The binder covers a face of the SHOCT domain-containing protein from Flavobacteriaceae that is built mostly of strands and the loops between them. Hydrophobic and small polar side chains line this surface, with lysines and arginines around it.

Target sequence: MKNSLLTLFLFSCTFIYSQTLTFDEVSKAEKKKEIKSKFSEYKAENGEVFKVGESITIGSPSSNSENYQFIIETDGWTSSQRAGLGARDYNAEIIKFKITGTKRAGYEVMAVCKTKGGVFRYWINIESAIKNGEIITSQLSRAEAITKLKEAKDLLDLEMMTQEEYDKLKKELEPIIRGKN

The starting binder is a 66-residue minibinder: GTVIVEVDLGGREVYIPVDVNGDSRDEAENFLQMALSVYMDDDDDDDFDFVLAYAKQKLRDLLAAQ

A model of the two together, with the target as the first chain:
């Protein structure tokens, strides 16, 4: 009797889907070619997994300007500029990932995402955007929470953030910094 | 202000606008790196490193010419 057809079908599905690049693999690489070039998922330092076909929600710019520091808008050929406030709150569908950087500067993963239309794309430097709050994620690492609170304290001391705003942020970040439970 | 970094990529010129008032030097150089990563996404590390170093030096020269 022929039971092998069902078994073969199940095994082929299992072997196809291991195409995840992790932050640890990128951070340990000595050369760009050591980093796999074909992957459909990226696992960030904070544990969040980004997948081709899913979207990244763009948050607020992290600079004093109305432009994002870690998100560029580009035609892929000659025209690049920082993303402007038009990107705010946009759910940017991930088309692919790209490895950028050098051994000396460090390698990073960029998500290449659709824009609202045309030939332009958003290129999002994932780790830097997370650390600086330019994209919205469901997970925040302890290190990122500490950095965020330190920056808020500096703004409070400079009278660029109110005590009420600081206290609210501190209340949100303390469970992450002190540990769950 | 905005400083325009012009880079020749083998027969095409690209113009990378860099905001030097709102950004630290490291942030401005990071934007140069991101833009060049788009334009040179298939280039090898040595070519990319050379062009990036060239672009960073042009930025420094433009800032010093004030």
């Amino acid at each position: 009797m022929k039971n092998s057809l069902l078994t073969l079908f199940l095994f082929s599905c299992t072997f196809i889907y291991s195409q995840t690049l992790t932050f640890d693999e990128v951070s340990k690489a000595e050369k760009k070619k050591e980093i796999k070039s074909k992957f459909s998922e990226y696992k960030a330092e904070n544990g969040e997994v980004f997948k081709v076909g899913e979207s990244i929600t763009i948050g607020s710019p992290s600079s004093n300007s109305e432009n994002y520091q870690f998100i560029i808008e580009t035609d892929g050929w000659t025209s690049s500029q920082r993303a402007g406030l038009g990107a705010r709150d946009y759910n940017a569908e991930i088309i692919k990932f790209k490895i950028t950087g050098t051994k000396r500067a460090g390698y990073e993963v960029m998500a290449v995402c659709k824009t609202k239309g045309g030939v332009f794309r958003y290129w999002i430097n994932i780790e830097s955007a997370i650390k600086n709050g330019e994209i919205i994620t469901s997970q925040l690492s302890r290190a990122e929470a500490i950095t965020k609170l330190k920056e808020a304290k500096d703004l409070l001391d400079l009278e660029m953030m109110t005590q009420e705003e600081y206290d609210k942020l501190k209340k949100e970040l303390e469970p992450i910094i002190r540990g769950k439970n | 202000g905005t400083v325009i970094v012009e880079v020749d990529l083998g027969g095409r010129e690209v113009y990378i606008p860099v905001d030097v008032n709102g950004d630290s030097r490291d942030e401005a150089e990071n934007f140069l790196q991101m833009a060049l990563s788009v334009y040179m996404d298939d280039d090898d590390d040595d070519d990319f490193d050379f062009v990036l170093a060239y672009a960073k030096q042009k930025l420094r020269d433009l800032l010093a010419a004030q």

Its first helix lies across the target's strands, flanked by loops and a second helix. Each trial mutates the incumbent, the best design so far, and is compared with it. All structures and outcomes here are computed, so they are plausible predictions that no measurement has verified.

## Trial 1: position 41

Is D41->H good or bad for binding? Good, by prediction. The binder's loop aspartate lies against target K98 and forms a salt bridge with it. Histidine gives up the bridge but keeps the contact, reaches target W123, and hydrogen-bonds through its backbone to target K32. A largely uncharged side chain may settle more easily beside the tryptophan and the lysine's hydrocarbon stem. D41->H is carried forward.

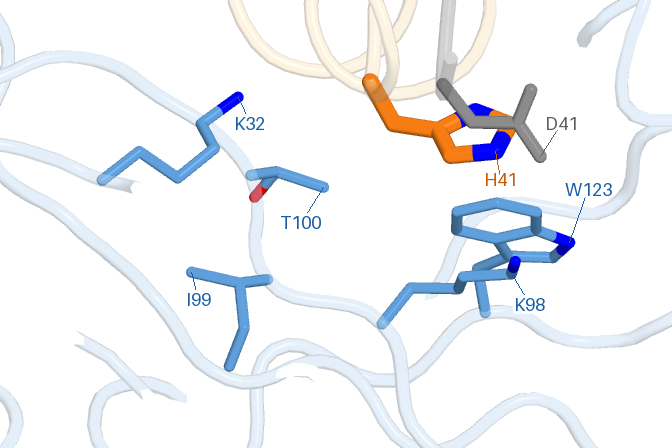
D41->H near target K32, K98 and W123, with the old side chain gray, the new one orange and target residues blue. Only one of the repeated predictions is pictured each time, with dashes for its possible hydrogen bonds; the text follows the consensus of the predictions, so the two can differ.

## Trial 2: positions 38 and 43

Does V38->I/D43->L impair binding? Yes, predicted binding is greatly impaired. In the first helix, V38 nestles against target T74, G76 and W123. Isoleucine trades G76 for I72, and binder R12 loses its hydrogen bond to the backbone of target W77. Loop position 43 only grazes target K32 with either side chain. Crowding at 38 is a plausible cause, though the mutations are not separated.

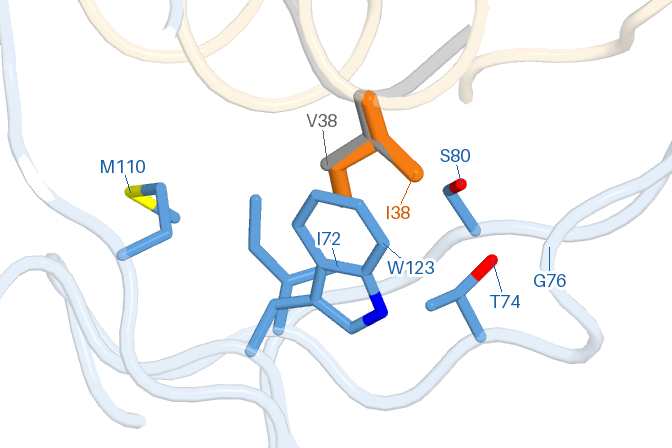
V38->I among target I72, T74, G76 and W123.

## Trial 3: position 43

How would you describe the impact of D43->N on binding? Negligible, the prediction suggests. Like aspartate, asparagine scarcely reaches target K32, so the charge at this loop position seems to matter little. The incumbent keeps D43.

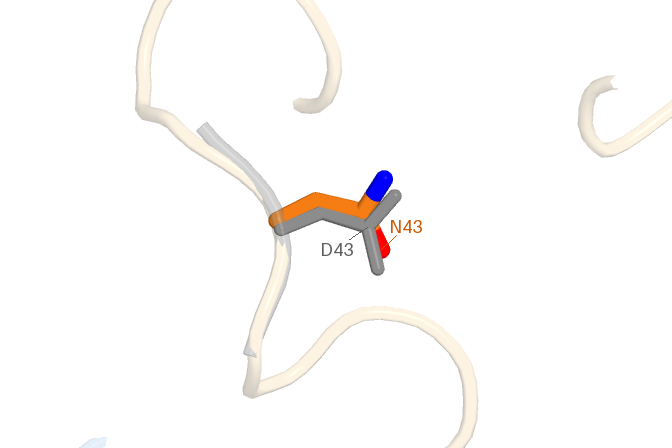
D43->N, with no target residue near enough to be drawn.

## Trial 4: positions 12 and 45

Is R12->Y/D45->E good or bad for binding? Bad, as modelled. The binder's loop residue R12 rests on target W77 and hydrogen-bonds to its backbone, whereas tyrosine hardly meets it. In the second helix, glutamate preserves the contacts of D45 with target T102 and Y107 and adds K32. Losing the arginine's hold may outweigh that gain, but either mutation could be responsible.

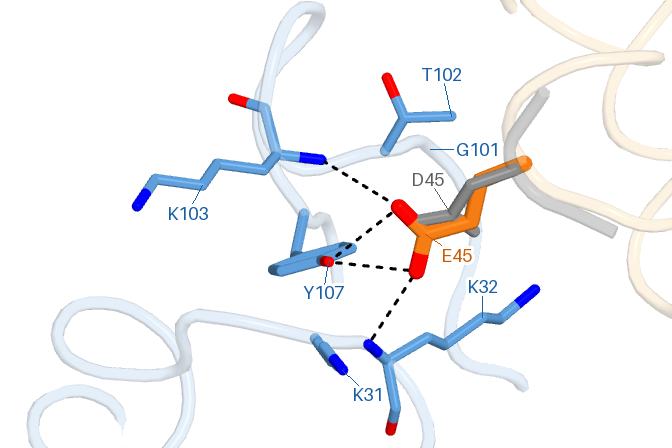
D45->E beside target K32, T102 and Y107.

## Trial 5: positions 45 and 49

Does D45->N/D49->E impair binding? Yes, it is expected to. Both positions are in the binder's second helix. N45 touches target K32 but lets go of T102 and the hydrogen bond to Y107. E49 reaches the backbone of target K103 while losing the hydrogen bond to T102 and the contact with R104. The short aspartates may fit this basic, hydroxyl-bearing patch more closely, and both stay.

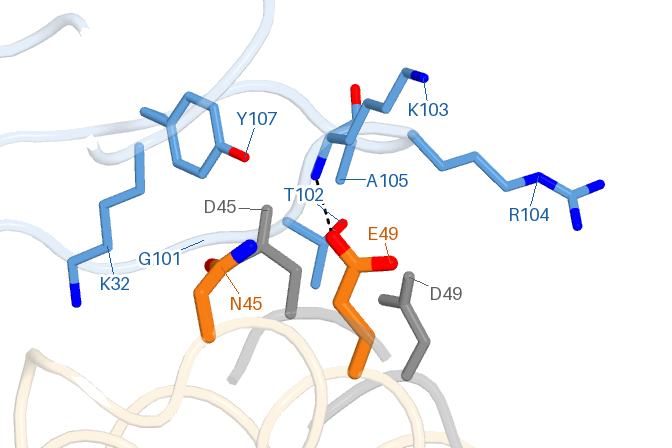
D45->N/D49->E near target K32, T102, K103, R104 and Y107.

## Trial 6: position 41

What impact does H41->L have on binding? Next to none, by prediction. Leucine retains the backbone hydrogen bond to target K32 and the contact with K98, though it no longer touches W123. This suggests that the histidine ring is dispensable and another uncharged side chain can serve. The incumbent keeps H41.

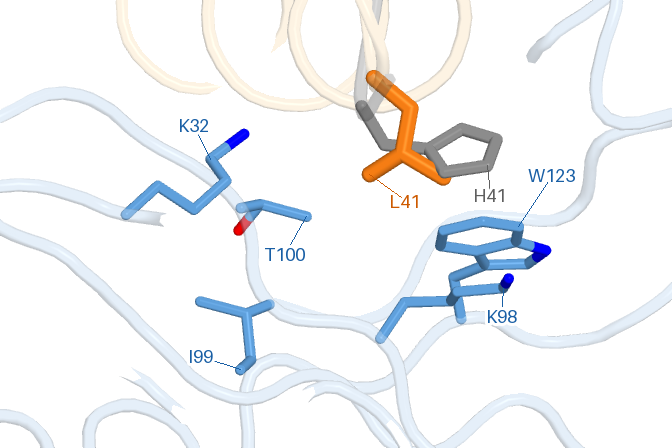
H41->L near target K32, K98 and W123.

## Trial 7: position 27

Is E27->D good or bad for binding? Bad, the model indicates. In the first helix, E27 leans on target Q69 and hydrogen-bonds through its backbone to R82. Aspartate has the same charge but is one carbon shorter, and it only skims both. Binder N30 also loses its hydrogen bond to the Q69 backbone. Reach therefore seems to matter here, and E27 stays.

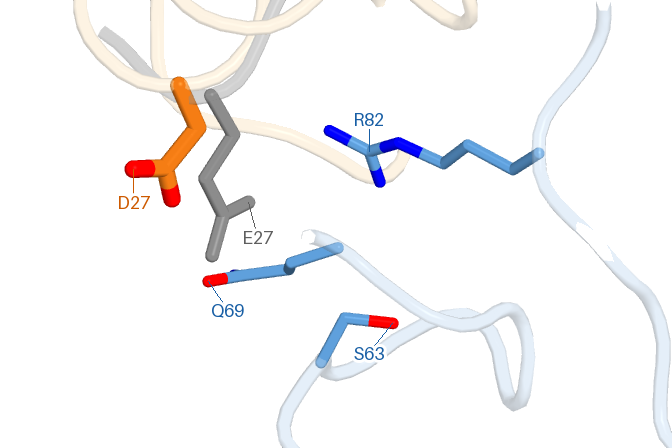
E27->D beside target S63, Q69 and R82.

## Trial 8: positions 31 and 34

Does F31->H/M34->Q impair binding? Yes, severely, according to the prediction. In the incumbent's first helix, F31 lies against target I72, S80, Q81 and R82, while M34 covers F70 and I72. The variant cannot be placed reliably on the target, so its contacts are unknown. Making both side chains more polar probably removes a hydrophobic anchor, although their separate shares cannot be judged.

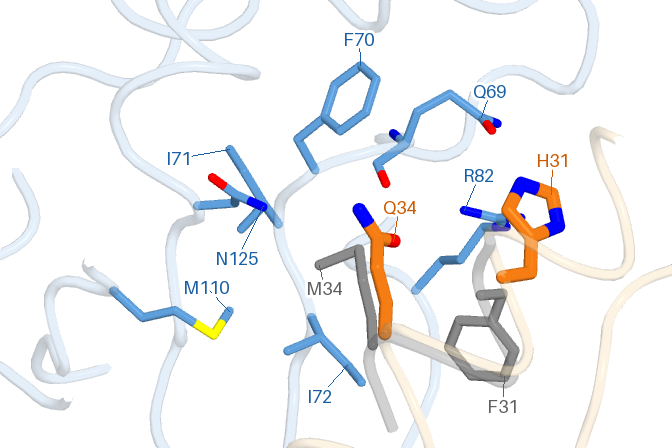
F31->H/M34->Q laid onto the earlier design's pose, near target F70, I72 and R82.

## Trial 9: position 23

How would you describe the impact of D23->Q on binding? Most likely negligible, as computed. The binder's loop aspartate forms a salt bridge with target R82, and glutamine replaces it with a hydrogen bond to the same residue. At this edge of the interface, a neutral partner appears to do about as well as a charged one. The incumbent is unchanged.

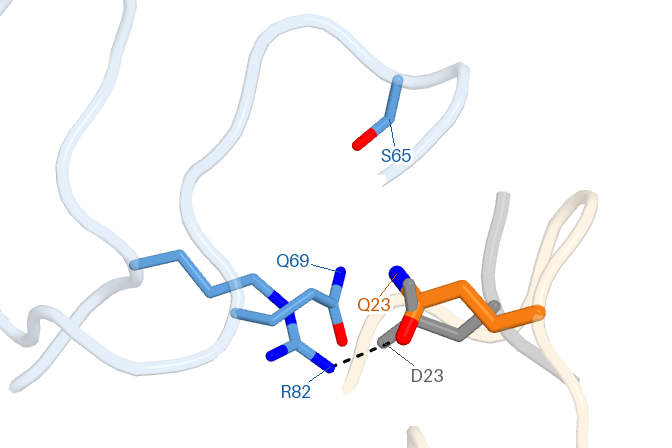
D23->Q near target S65, Q69 and R82.

## Trial 10: positions 27 and 45

Is E27->F/D45->I good or bad for binding? The prediction is that it is bad. F27 keeps the backbone hydrogen bond to target R82 and spreads over S63, Q69 and R82. I45 touches target G101, T102, K103 and Y107 but cannot hydrogen-bond to the tyrosine. Binder N30 and D49 lose their hydrogen bonds to target Q69 and T102, respectively. Broader hydrophobic contact apparently fails to repay the lost polar pairings, and the pair is dropped.

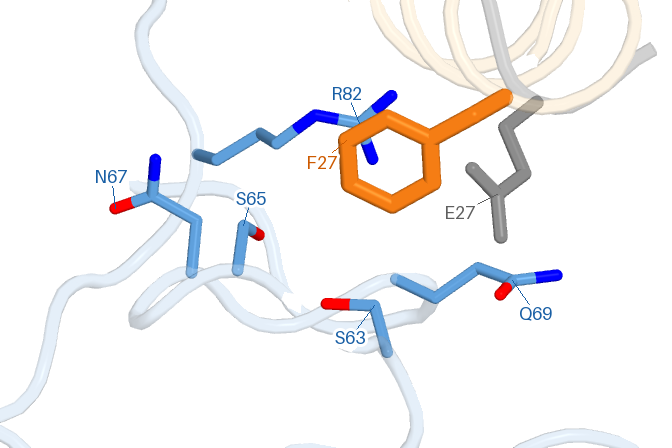
E27->F beside target S63, Q69 and R82.

## Trial 11: positions 23 and 31

Does D23->N/F31->Y impair binding? No; predicted binding is left intact. N23 loses the salt bridge and only brushes target S65, Q69 and R82. Y31 keeps an aromatic ring against target I72, Q81 and R82 and adds hydrogen bonds to the backbone of S80 and Q81. Both mutations may be harmless, or a gain may offset a loss. Neither is carried forward.

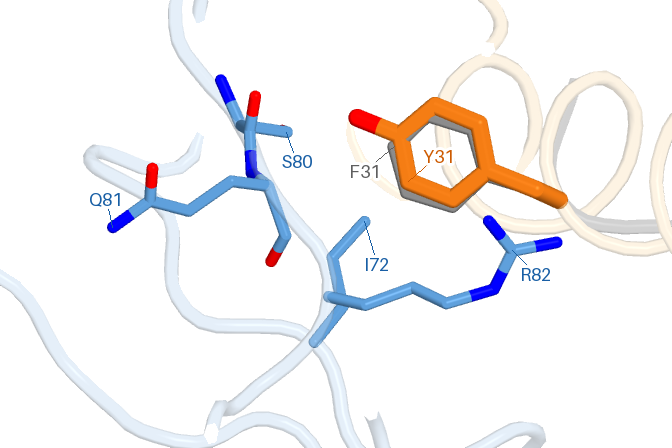
F31->Y against target I72, S80, Q81 and R82.

## Trial 12: positions 34 and 38

How does M34->F/V38->M affect binding? Very negatively, the model predicts. F34 keeps the methionine's contacts with target F70 and I72 and extends to I71, M110 and N125. M38 holds T74 and W123 but loses G76. Further along the helix, binder E27 and N30 lose their contacts with target Q69, and E27 also releases R82. The extra bulk may shift the helix out of its seat, so touching more residues need not mean fitting better.

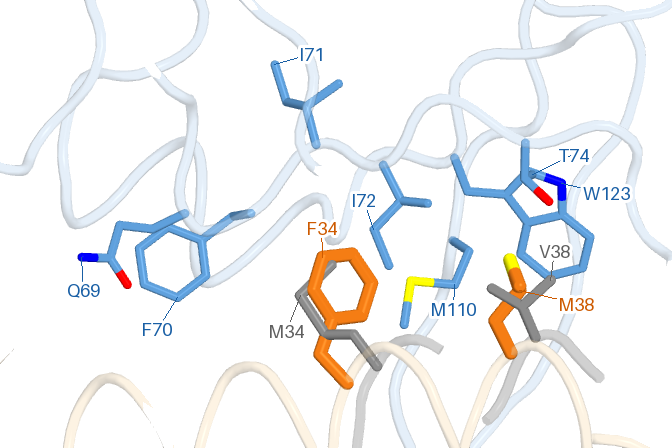
M34->F/V38->M among target F70, I72, T74, M110 and W123.

## Trial 13: positions 30 and 37

Is N30->D/S37->G good or bad for binding? Good, as modelled. Both first-helix positions actually lose contact: D30 drops the hydrogen bond to the backbone of target Q69, and G37 only grazes T100, where serine rested, and W123. Between them, however, binder Q33 now lies against target A105 and hydrogen-bonds to the backbone of A105 and G106. Removing the serine side chain may let the helix settle toward that loop, though neither mutation can be credited alone. Both join the incumbent.

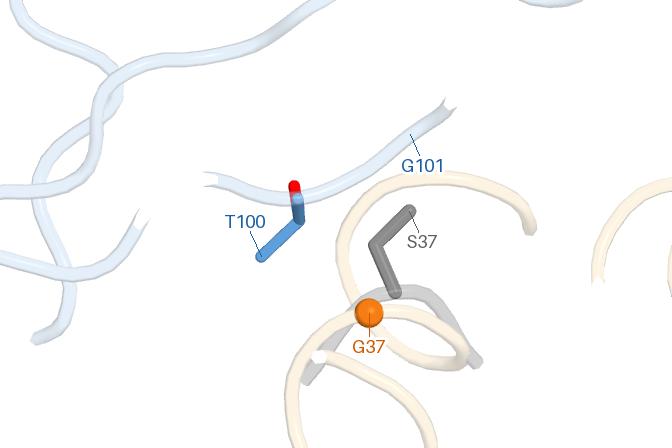
S37->G beside target T100 and G101.

## Trial 14: positions 33 and 41

Does Q33->E/H41->Y impair binding? Yes, predicted binding is impaired. Y41 reproduces the histidine's contacts with target K32, K98 and W123. E33, in contrast, loses the hydrogen bonds to the backbone of target A105 and G106 and the contact with E108. Glutamate lacks the donor group of glutamine's amide and may be repelled by E108, making it the likelier, though unproven, cause. The incumbent stands.

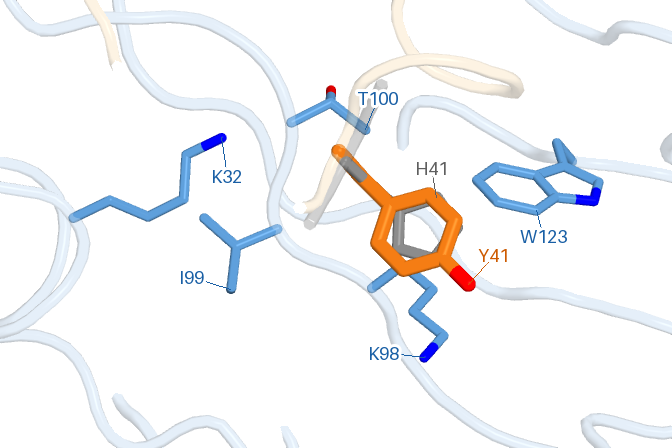
H41->Y near target K32, K98 and W123.

## Trial 15: positions 45 and 49

How would you describe the impact of D45->R/D49->E on binding? Strongly negative, by prediction. In the incumbent, D45 hydrogen-bonds to the backbone of target K32, D49 hydrogen-bonds to T102 and touches R104, and both rest on T102. No dependable bound arrangement emerges for the variant. E49 caused no such collapse alongside N45 on an earlier incumbent, so suspicion falls on placing a long, positive arginine among the target's lysines.

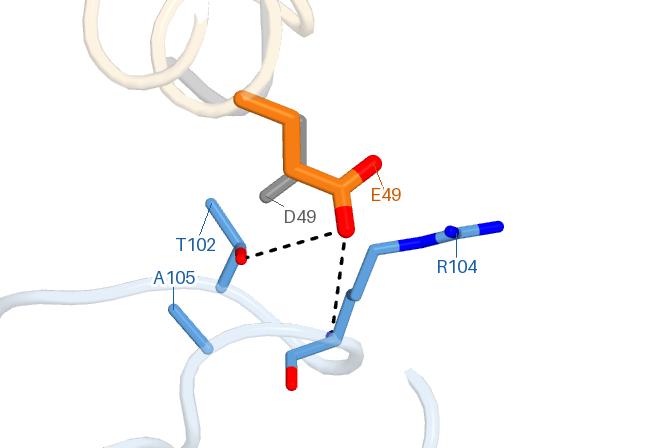
D49->E near target T102, R104 and A105.

## Trial 16: positions 23 and 27

Is D23->Q/E27->Q good or bad for binding? Good, the prediction says. Q23 exchanges the salt bridge with target R82 for hydrogen bonds to S65, Q69 and R82. Q27 gives up the glutamate's hydrogen bond to Q69 but binds R82 through its backbone, as binder D19 now does too. Long, neutral amides seem to suit this polar edge. D23->Q alone made little difference on an earlier incumbent, so the gain may need Q27 or the intervening mutations. Both glutamines are kept.

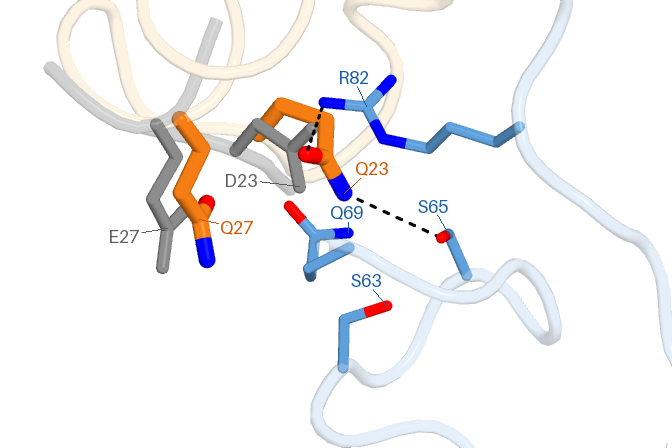
D23->Q/E27->Q near target S63, S65, Q69 and R82.

## Trial 17: positions 14 and 35

Does V14->L/A35->G impair binding? Yes, it is predicted to. In the binder's second strand, V14 only skims target W77, and leucine finds no lasting partner. Helix position 35 remains marginal to target I72 and S80. These direct contacts explain little, but binder V38 loses target G76, and Y39 loses its hydrogen bond to the T78 backbone. Glycine might loosen the helix, or leucine might disturb the binder's own packing. Neither is kept.

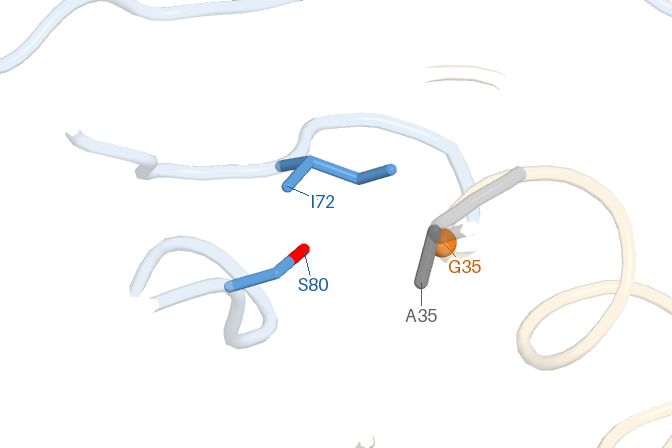
A35->G near target I72 and S80.

## What the target wants

The best design comes from trial 16 and carries D23->Q/E27->Q/N30->D/S37->G/D41->H. It is predicted to bind far better than the start, with a confidently modelled interface.

Final sequence: GTVIVEVDLGGREVYIPVDVNGQSRDQAEDFLQMALGVYMHDDDDDDFDFVLAYAKQKLRDLLAAQ

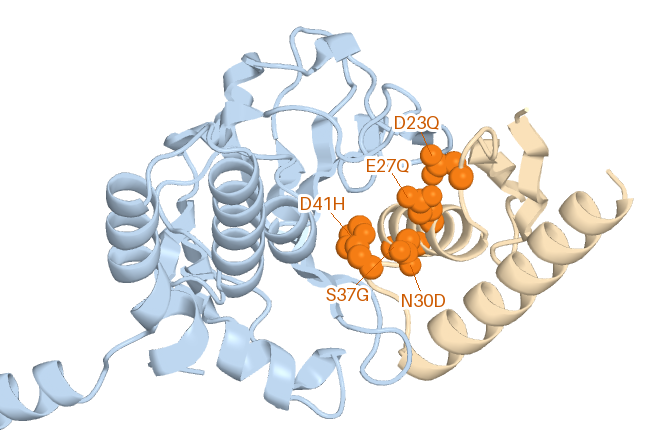
The final complex, with the target pale blue, the binder pale orange and side chains that differ from the start as orange spheres.

The predictions favor a closely fitted hydrophobic center on the binder's first helix: phenylalanine or perhaps tyrosine at 31 against target I72, Q81 and R82, methionine at 34 over F70 and I72, and valine at 38 against T74, G76 and W123. Binder Y39, never mutated, hydrogen-bonds along target T78 to S80, and R12 holds W77.

Around that center, they favor glutamines at binder 23 and 27 facing target R82, glutamine at 33 for the backbone of A105 and G106, and G37 together with D30. Position 41 suits an uncharged residue such as histidine or leucine beside target K98, while aspartates at 45 and 49 suit the region around T102.

The changes to avoid, judging by these predictions, are making 31 and 34 polar together, enlarging 34 and 38, shortening 27, and placing an acid at 33 or a positive charge at 45. Most of these were tried in pairs, so the warnings are firmer for the combinations than for any single mutation.